# Side-chain swaps in a minibinder for a flavodoxin domain-containing protein

The target is a flavodoxin domain-containing protein from Bacillota, or possibly one domain of it: MSNIAIICHSTHHGNTKKVVDEMAKAREIDIFTITQAKEQDFSSYEYIGFASGIYYQSLSKDILKLAQTICFNKNQKIFIVYTCGVINKKNTSKLEKIIKDKGINITDTFCCKGYDTFGPFKLIGGIAKGHPNAKDLDNAKTFITNL

The starting design is a 94-residue minibinder: SKQEPNDIEFIIQLAEAMLDLKNMGKTYKEIISLLLGLPLPPRQKEVANKFLNNLSEGEFEEIISLLREADEEGDYSKVDEALAKLYYKTVVAQ

Predicted starting complex, target first:
């Protein structure tokens, strides 16, 4: 049984899924979709990761709802994984507040660029084409190994 | 300023678009023209006009070079610093 769970919400181009799948090559991870996570008891995991793309300057609404709903133990460590067209530290603020209000510590956050066709730049075919790239995926493996 | 972090994030998006268009074979002049023509909300349009109209070809090529280096190394600190300086020069100082 893995001591790491990741709840992954990935849509546009599968960017976040690619990152999480690469992390799973470096460590044993139980990966859950939003639907699976709604029916899962997470109390036995040492680490719980929330992984999504960025929507309206935040992780997905479904990820935020799960973070509100899950009952965490004080011994559990939370980490965040996200992909976006542009990296911005404020993208995690809503999730961080939810977790902090529960008295739980966020251990670390991983982020990288992901191919993004949302918004006005879709008229030129999107931004951050080719991301996540090989270096991004290597960094993701390093992140989960050092967790 | 309350708008400064949003403006700098948008400048970074413009720089990413410049790289993608350059990789598609567009010239400096074509890229500036395309980006100036985007249907943007009023504040973003103002920022784009000030930034793009005051960006020299040399500065454009430097941004492209820094973004390619950052993609290869996985470290965006140099290009982010350069873009922040250009923001203050072109948008704030104007």
């Amino acid at each position: 049984m893995s001591n790491i769970a990741i709840i992954c919400h990935s849509t546009h181009h599968g960017n976040t899924k690619k990152v999480v799948d690469e992390m799973a090559k470096a460590r044993e991870i139980d990966i859950f979709t939003i639907t699976q996570a709604k029916e899962q008891d997470f109390s036995s995991y040492e680490y719980i990761g929330f992984a999504s793309g960025i929507y309206y300057q935040s992780l997905s609404k479904d990820i935020l709802k799960l973070a509100q709903t899950i009952c965490f133990n004080k011994n559990q460590k939370i980490f965040i994984v996200y992909t976006c067209g542009v990296i911005n530290k404020k993208n995690t603020s809503k999730l961080e507040k939810i977790i902090k209000d529960k008295g739980i510590n966020i251990t670390d956050t991983f982020c990288c660029k992901g191919y993004d066709t949302f918004g006005p730049f879709k008229l030129i075919g999107g931004i951050a084409k080719g991301h996540p790239n090989a270096k991004d995926l290597d960094n993701a493996k390093t992140f989960i190994t050092n967790l | 300023s309350k708008q400064e972090p949003n403006d700098i994030e948008f400048i970074i998006q413009l720089a990413e678009a410049m790289l993608d268009l350059k990789n598609m074979g567009k010239t400096y002049k074509e890229i500036i023209s395309l980006l100036l023509g985007l249907p943007l909300p009023p504040r973003q349009k103002e920022v784009a006009n000030k930034f793009l109209n005051n960006l020299s070809e040399g500065e454009f090529e430097e941004i492209i070079s820094l973004l390619r280096e950052a993609d290869e190394e996985g470290d965006y600190s140099k290009v982010d610093e350069a873009l922040a300086k250009l923001y203050y020069k072109t948008v704030v100082a104007q």

The target site offers a hydrophobic patch (Pro120, Phe121, Leu123, Ile124 and Ile127), a loop carrying Val86, and positively charged Lys113 on a strand. The binder meets it with helix 1, the loop from Leu38 to Leu40, and parts of helices 4 and 5. All structures and outcomes here are computed predictions rather than measurements.

Each trial swaps binder residues in the running best, which at first is the starting design.

## Trial 1: D71W

Binder Asp71, in helix 4, forms a salt bridge with target Lys113 and rests against target His131. Is D71W expected to enhance or reduce affinity?

Result: It is expected to reduce affinity and is dropped. The variant cannot be placed reliably on the target. Losing the negative charge opposite the lysine is a likely cause, though tryptophan's bulk may also matter.

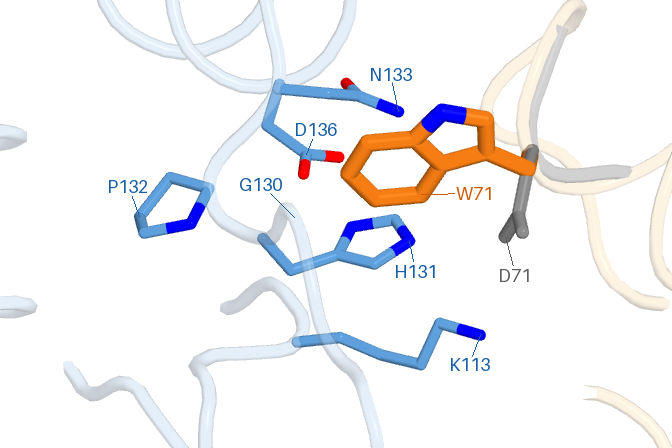
D71W is overlaid on the earlier pose near target Lys113 and His131, with the old side chain gray, the new one orange and target residues blue. Here and below, any dashes link polar atoms that lie close in one sampled model; the text follows the consensus of the predictions, so the two can differ.

## Trial 2: L21V

Binder Leu21, in helix 1, touches target Ile124. Does L21V weaken the interaction?

Result: Yes, the predicted interaction weakens, so leucine stays. No dependable binding arrangement emerges. Valine is still hydrophobic, but it may be too short to reach the isoleucine, and it suits a helix less well.

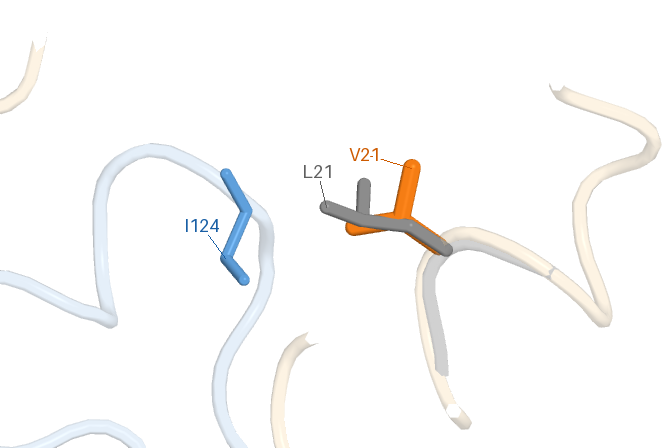
L21V is overlaid on the earlier pose beside target Ile124.

## Trial 3: A17I and D71Q

Binder Ala17, in helix 1, sits against target Phe121, while Asp71 meets target Lys113 and His131. With A17I and D71Q, does the binder become less sticky?

Result: Yes, it is predicted to be less sticky, and neither swap is kept. Its placement is uncertain. Isoleucine may crowd the target's ring and glutamine cannot form a salt bridge, but their effects cannot be separated.

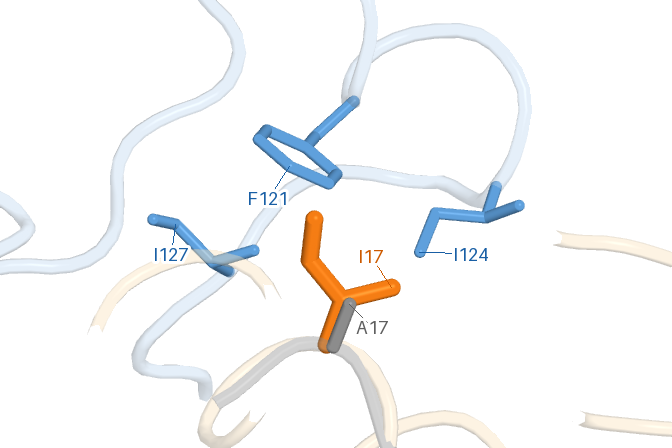
A17I is overlaid on the earlier pose near target Phe121, Ile124 and Ile127.

## Trial 4: L21K and L38D

Binder Leu21 contacts target Ile124, and Leu38 in the binder's loop contacts target Phe121 and Leu123. Do L21K and L38D make a better or a worse binder?

Result: A worse binder is predicted, and both leucines stay. The modelled complex is unreliable. Either swap could be costly, since burying a charge against hydrophobic side chains strips away its water without supplying a partner.

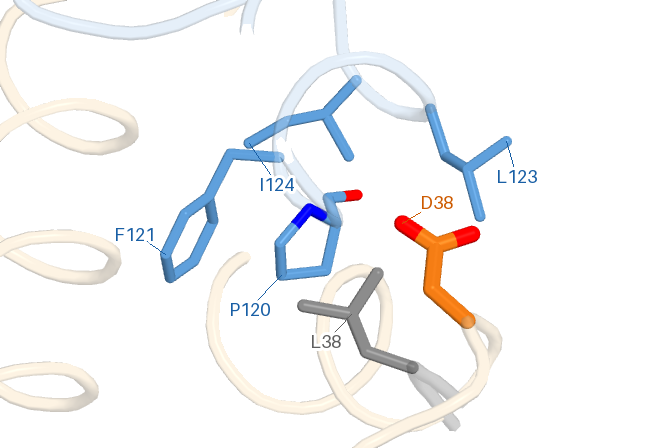
L38D is overlaid on the earlier pose near target Pro120, Phe121, Leu123 and Ile124.

## Trial 5: E73F

Binder Glu73, in helix 4, only grazes target Lys135. Does E73F reduce the binder's hold on the target?

Result: Yes, the computed hold is reduced, and the swap is dropped. The variant has no trustworthy placement, and so faint a contact explains little. Glutamate may help through longer-range attraction to the lysine.

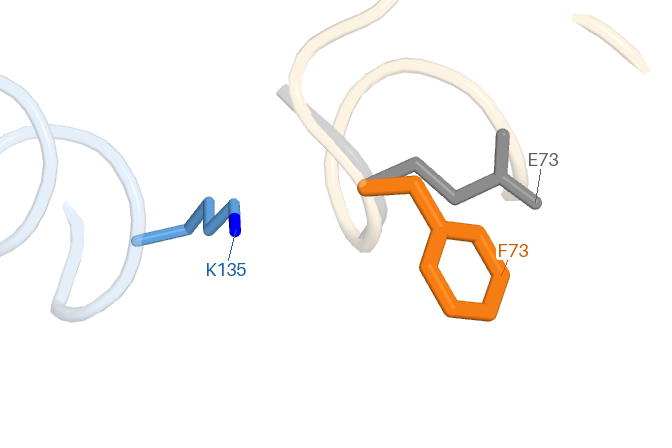
E73F is overlaid on the earlier pose beside target Lys135.

## Trial 6: L38P and D71R

Binder Leu38 lies against target Phe121 and Leu123, and Asp71 pairs with target Lys113. Does the variant with L38P and D71R outperform the running best?

Result: No, it underperforms in predicted binding and is set aside. How it would sit is unclear. Proline may distort the loop, and arginine would put a positive charge beside another, so either could be responsible.

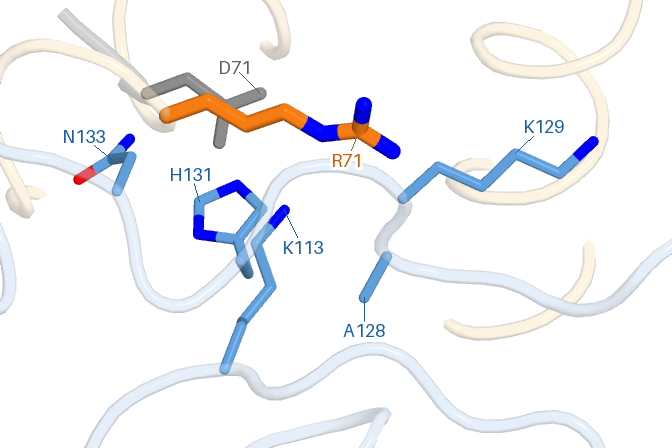
D71R is overlaid on the earlier pose near target Lys113, Lys129 and His131.

## Trial 7: L35Q

Binder Leu35, in helix 2, makes only glancing contact with target Phe121 and Ile124. Is L35Q expected to enhance or reduce affinity?

Result: It is expected to reduce affinity, so leucine is retained. There is no reliable complex to inspect. The leucine may support the binder's own fold beside the hydrophobic patch, a job that polar glutamine would do poorly.

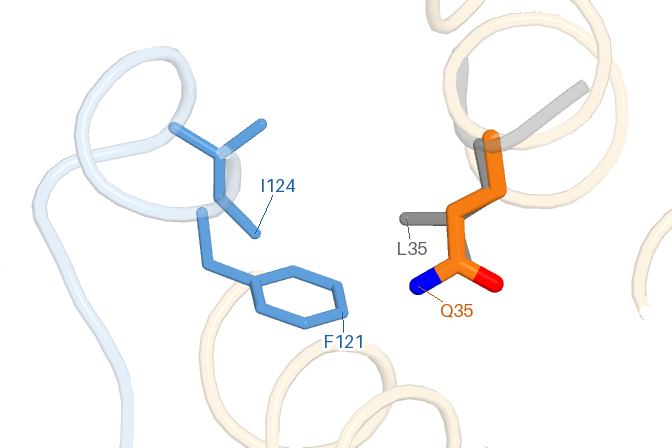
L35Q is overlaid on the earlier pose near target Phe121 and Ile124.

## Trial 8: L40F

Leu40, in the binder's loop, rests on target Pro120. Does L40F weaken the interaction?

Result: No, the predicted interaction tightens greatly, and this variant becomes the running best. Phe40 reaches both Pro120 and Phe121 of the target, probably because its broad ring covers more of the patch. Binder Gln13 gains contact with target Ile127, as does binder Pro39 with target Pro120, while binder Glu9 loses its hydrogen bond to target Asn88.

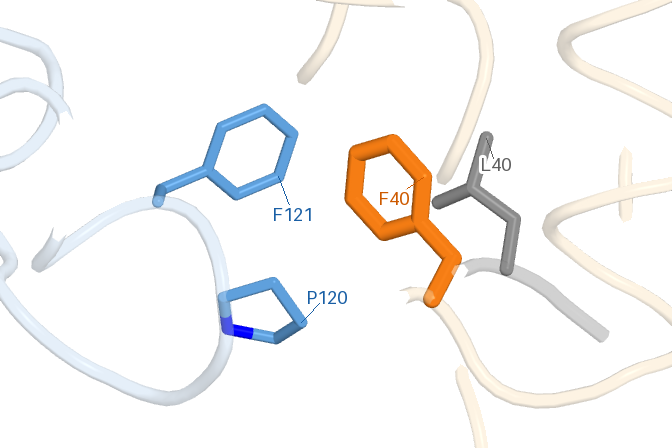
L40F is shown with target Pro120 and Phe121.

## Trial 9: M24W

Binder Met24, in helix 1, just brushes target Lys129. With M24W, does the binder become less sticky?

Result: Yes, it is predicted to be far less sticky, and methionine stays. Trp24 finds no lasting target contact, the binder shifts position, and its Gln13 loses touch with target Val86. The large, rigid ring may not fit the original arrangement.

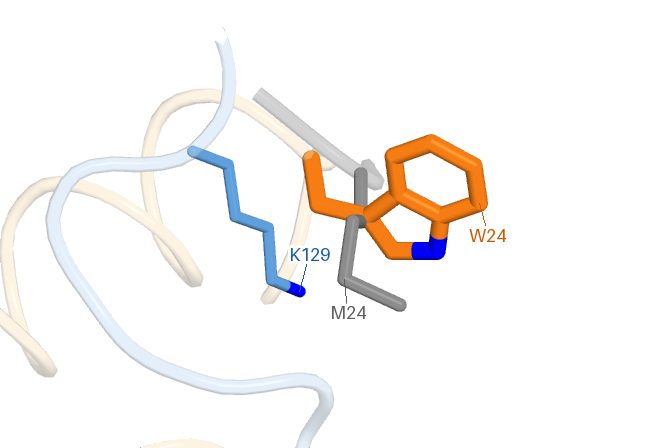
M24W is shown with target Lys129.

## Trial 10: T90E

Binder Thr90, in helix 5, has no persistent contact with the target. Does T90E make a better or a worse binder?

Result: Neither; predicted binding stays comparable, and the swap is not carried forward. The glutamate does not engage the target either, which probably explains why the added charge matters little.

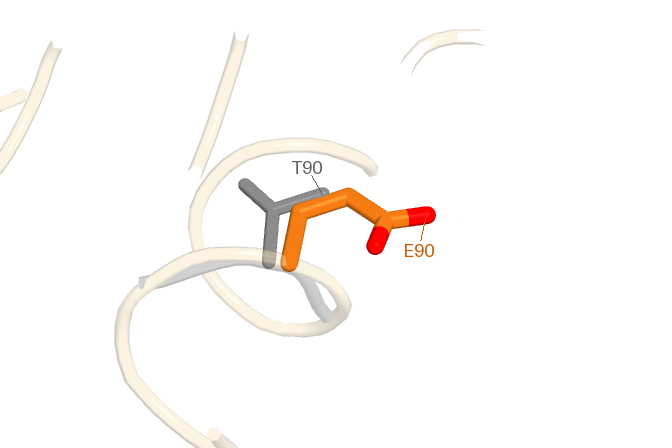
T90E is shown with no target residue close enough to draw.

## Trial 11: P39I and D71Y

Pro39, in the binder's loop, touches target Pro120 and Leu123, and binder Asp71 keeps its salt bridge to target Lys113. Do P39I and D71Y reduce the binder's hold?

Result: Yes, the computed hold is greatly reduced, and both swaps are dropped. No convincing placement is found. Isoleucine may loosen a loop that proline stiffens, and tyrosine removes the charge pair, but the share of each is unknown.

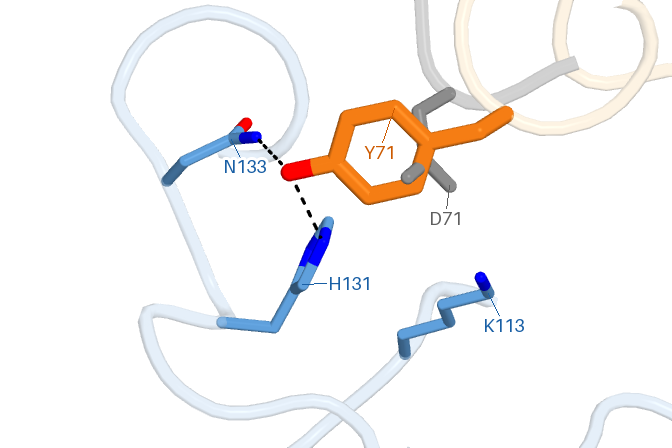
D71Y is shown with target Lys113, His131 and Asn133.

## Trial 12: I12M

Binder Ile12, in helix 1, lies against target Val86. Does the I12M variant outperform the running best?

Result: Yes, it is predicted to bind better, and I12M joins L40F in the running best. Met12 still touches the valine, and binder Glu16 gains contact with target Ala128. Flexible, unbranched methionine may let the helix settle more snugly, although the contacts change little.

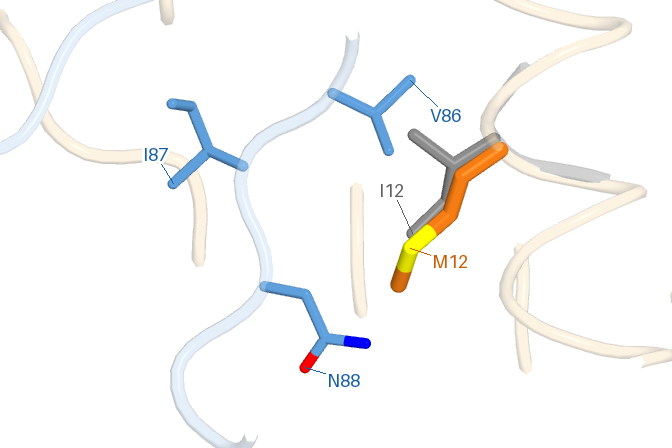
I12M is shown with target Val86, Ile87 and Asn88.

## Trial 13: E16H

Binder Glu16, in helix 1, forms a salt bridge with target Lys113 and nestles against that lysine and target Ile127 and Ala128. Is E16H expected to enhance or reduce affinity?

Result: It is expected to reduce affinity and is dropped. His16 touches target Val86 and Lys113, but the salt bridge and the other contacts disappear. Binder Gln13 also parts from target Ile127. Mostly uncharged histidine is probably a poorer partner for the lysine.

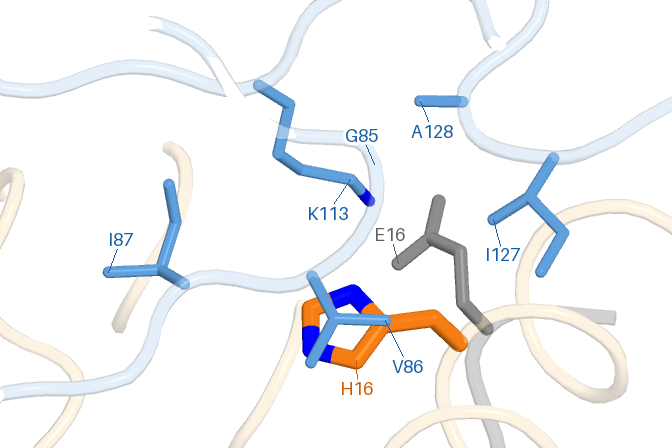
E16H is shown with target Val86, Lys113, Ile127 and Ala128.

## Trial 14: E16D and Y76Q

Binder Glu16 pairs with target Lys113, while Tyr76, in binder helix 5, leans on target Ile87 and Lys113. Do E16D and Y76Q weaken the interaction?

Result: Yes, the modelled interaction weakens, and neither is kept. Asp16 retains the salt bridge and hydrogen-bonds to the backbone of target Ala128, but loses glutamate's close packing. Gln76 scarcely reaches the tyrosine's partners.

Elsewhere, binder Asp20 and Asp71 gain hydrogen bonds to the target's Lys129 backbone and His131, respectively, while binder Asp20 leaves target Ile127 and binder Leu38 leaves target Phe121. The new bonds seem not to repay the lost packing, though neither swap can be blamed alone.

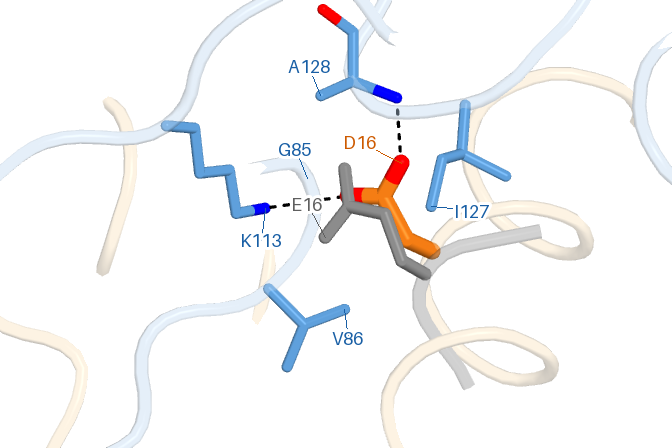
E16D is shown with target Lys113, Ile127 and Ala128.

## Trial 15: E16F

Binder Glu16 spans target Lys113, Ile127 and Ala128. With E16F, does the binder become less sticky?

Result: Yes, it is predicted to be less sticky, so glutamate stays. Phe16 contacts target Gly85, Val86, Ile87 and Lys113, but has no salt bridge. Binder Gln13 loses target Ile127, and binder Leu38 loses target Phe121. Together, the variants at position 16 suggest that both the charge and the reach of glutamate matter.

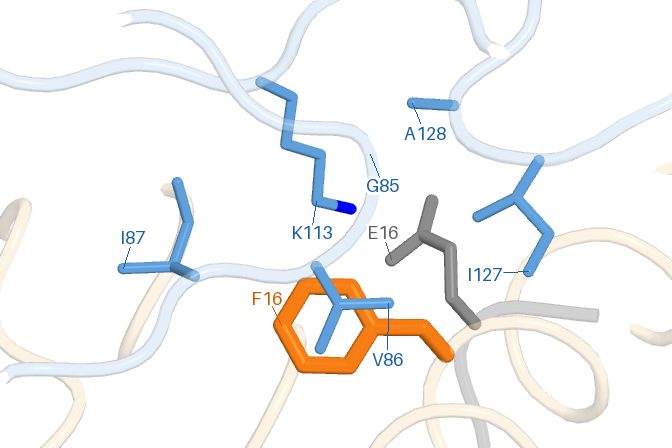
E16F is shown with target Gly85, Val86, Ile87 and Lys113.

## Trial 16: N6L and P39F

Binder Asn6, in helix 1, lightly touches target Gln57, and binder Pro39 fits against target Pro120 and Leu123. Do N6L and P39F make a better or a worse binder?

Result: A far worse binder is predicted, and both are dropped. Leu6 remains marginal, while Phe39 only skims target Pro120 and misses target Leu123. Binder Asp71 gains packing and a hydrogen bond with target His131, but binder Glu16 loses target Ala128. The loop may need proline's compact shape, though this trial does not isolate that effect.

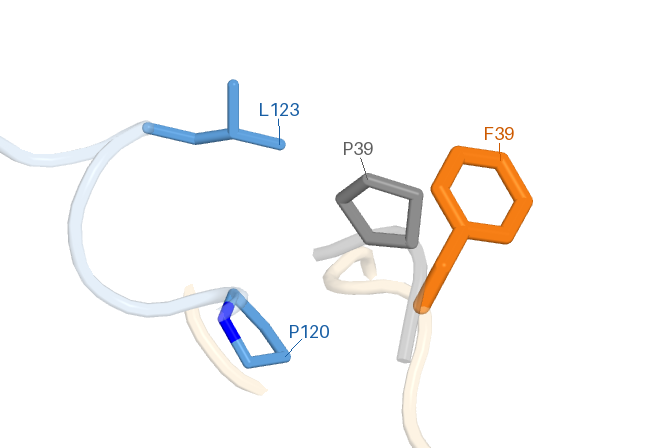
P39F is shown with target Pro120 and Leu123.

## Trial 17: L38K and Y76R

Binder Leu38 now contacts target Pro120, Phe121, Leu123 and Ile124, and binder Tyr76 meets target Ile87 and Lys113. Do L38K and Y76R reduce the binder's hold?

Result: Yes, the predicted hold falls sharply, and the running best is unchanged. The variant's position cannot be established. Lysine would bring charge into the hydrophobic patch and arginine would face the target's lysine, so both are plausible liabilities.

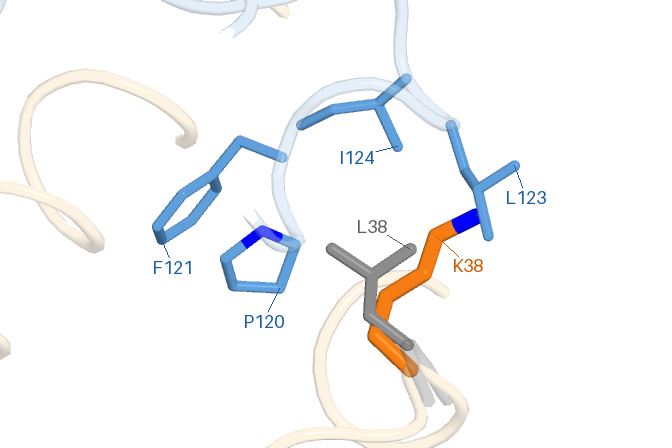
L38K is shown with target Pro120, Phe121, Leu123 and Ile124.

## Trial 18: E9F and V47I

Binder Glu9, in helix 1, now hydrogen-bonds to target Gln57, while Val47, in binder helix 3, has no consistent target contact. Does the variant with E9F and V47I outperform the running best?

Result: Yes, it is predicted to bind better and becomes the running best. Phe9 lies against target Gln57 and Val86, while Ile47 stays out of the interface. Binder Glu72 gains a backbone hydrogen bond with target Lys135, though binder Gln13 loses target Val86 and binder Leu38 loses target Phe121. The ring's cover may be worth more than the old hydrogen bond, but isoleucine could also contribute through the binder's fold.

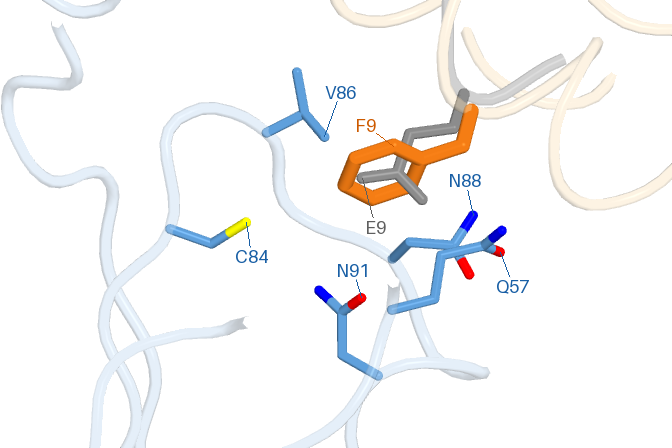
E9F is shown with target Gln57, Val86 and Asn88.

## The overall best design

The best design carries E9F, I12M, L40F and V47I. It is predicted to bind far better than the start, with a confidently modelled interface.

Its sequence is: SKQEPNDIFFIMQLAEAMLDLKNMGKTYKEIISLLLGLPFPPRQKEIANKFLNNLSEGEFEEIISLLREADEEGDYSKVDEALAKLYYKTVVAQ

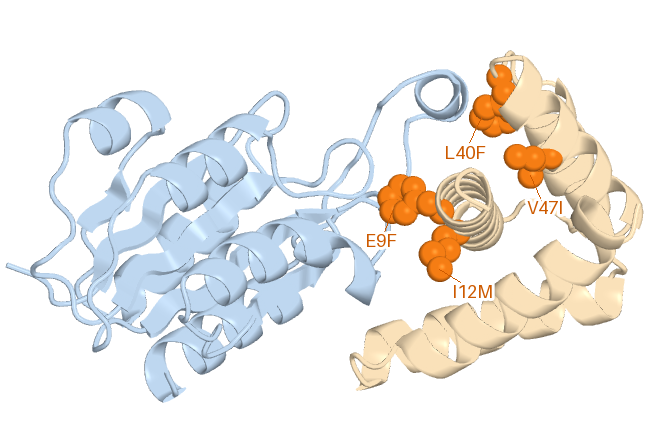
The final complex shows the target in pale blue and the binder in pale orange, with side chains that differ from the start as orange spheres.

## What this target wants from a binder

The predictions favor close hydrophobic cover of the target patch from Pro120 to Ile124. Binder Phe10, Leu14, Ala17 and Leu21 supply it from helix 1, and Leu38, Pro39 and Phe40 from the loop. Phenylalanine is strongly preferred to leucine at position 40, and leucine is preferred to valine at 21. Around target Val86, the favored binder residues are Met12 and Phe9, the latter tested only alongside V47I.

They also favor acidic side chains facing target Lys113: binder Glu16 and Asp71, with Tyr76 resting on the same lysine. In the final model, binder Gln13 and Asp20 cover target Ile127, and binder Glu72 forms a salt bridge with target Lys135.

The predictions disfavor removing the acids at binder positions 16 and 71. On the evidence of paired swaps, they also disfavor charge in the hydrophobic patch and replacing Pro39. A faint contact does not make a position free to change, since M24W, L35Q and E73F each lower predicted binding.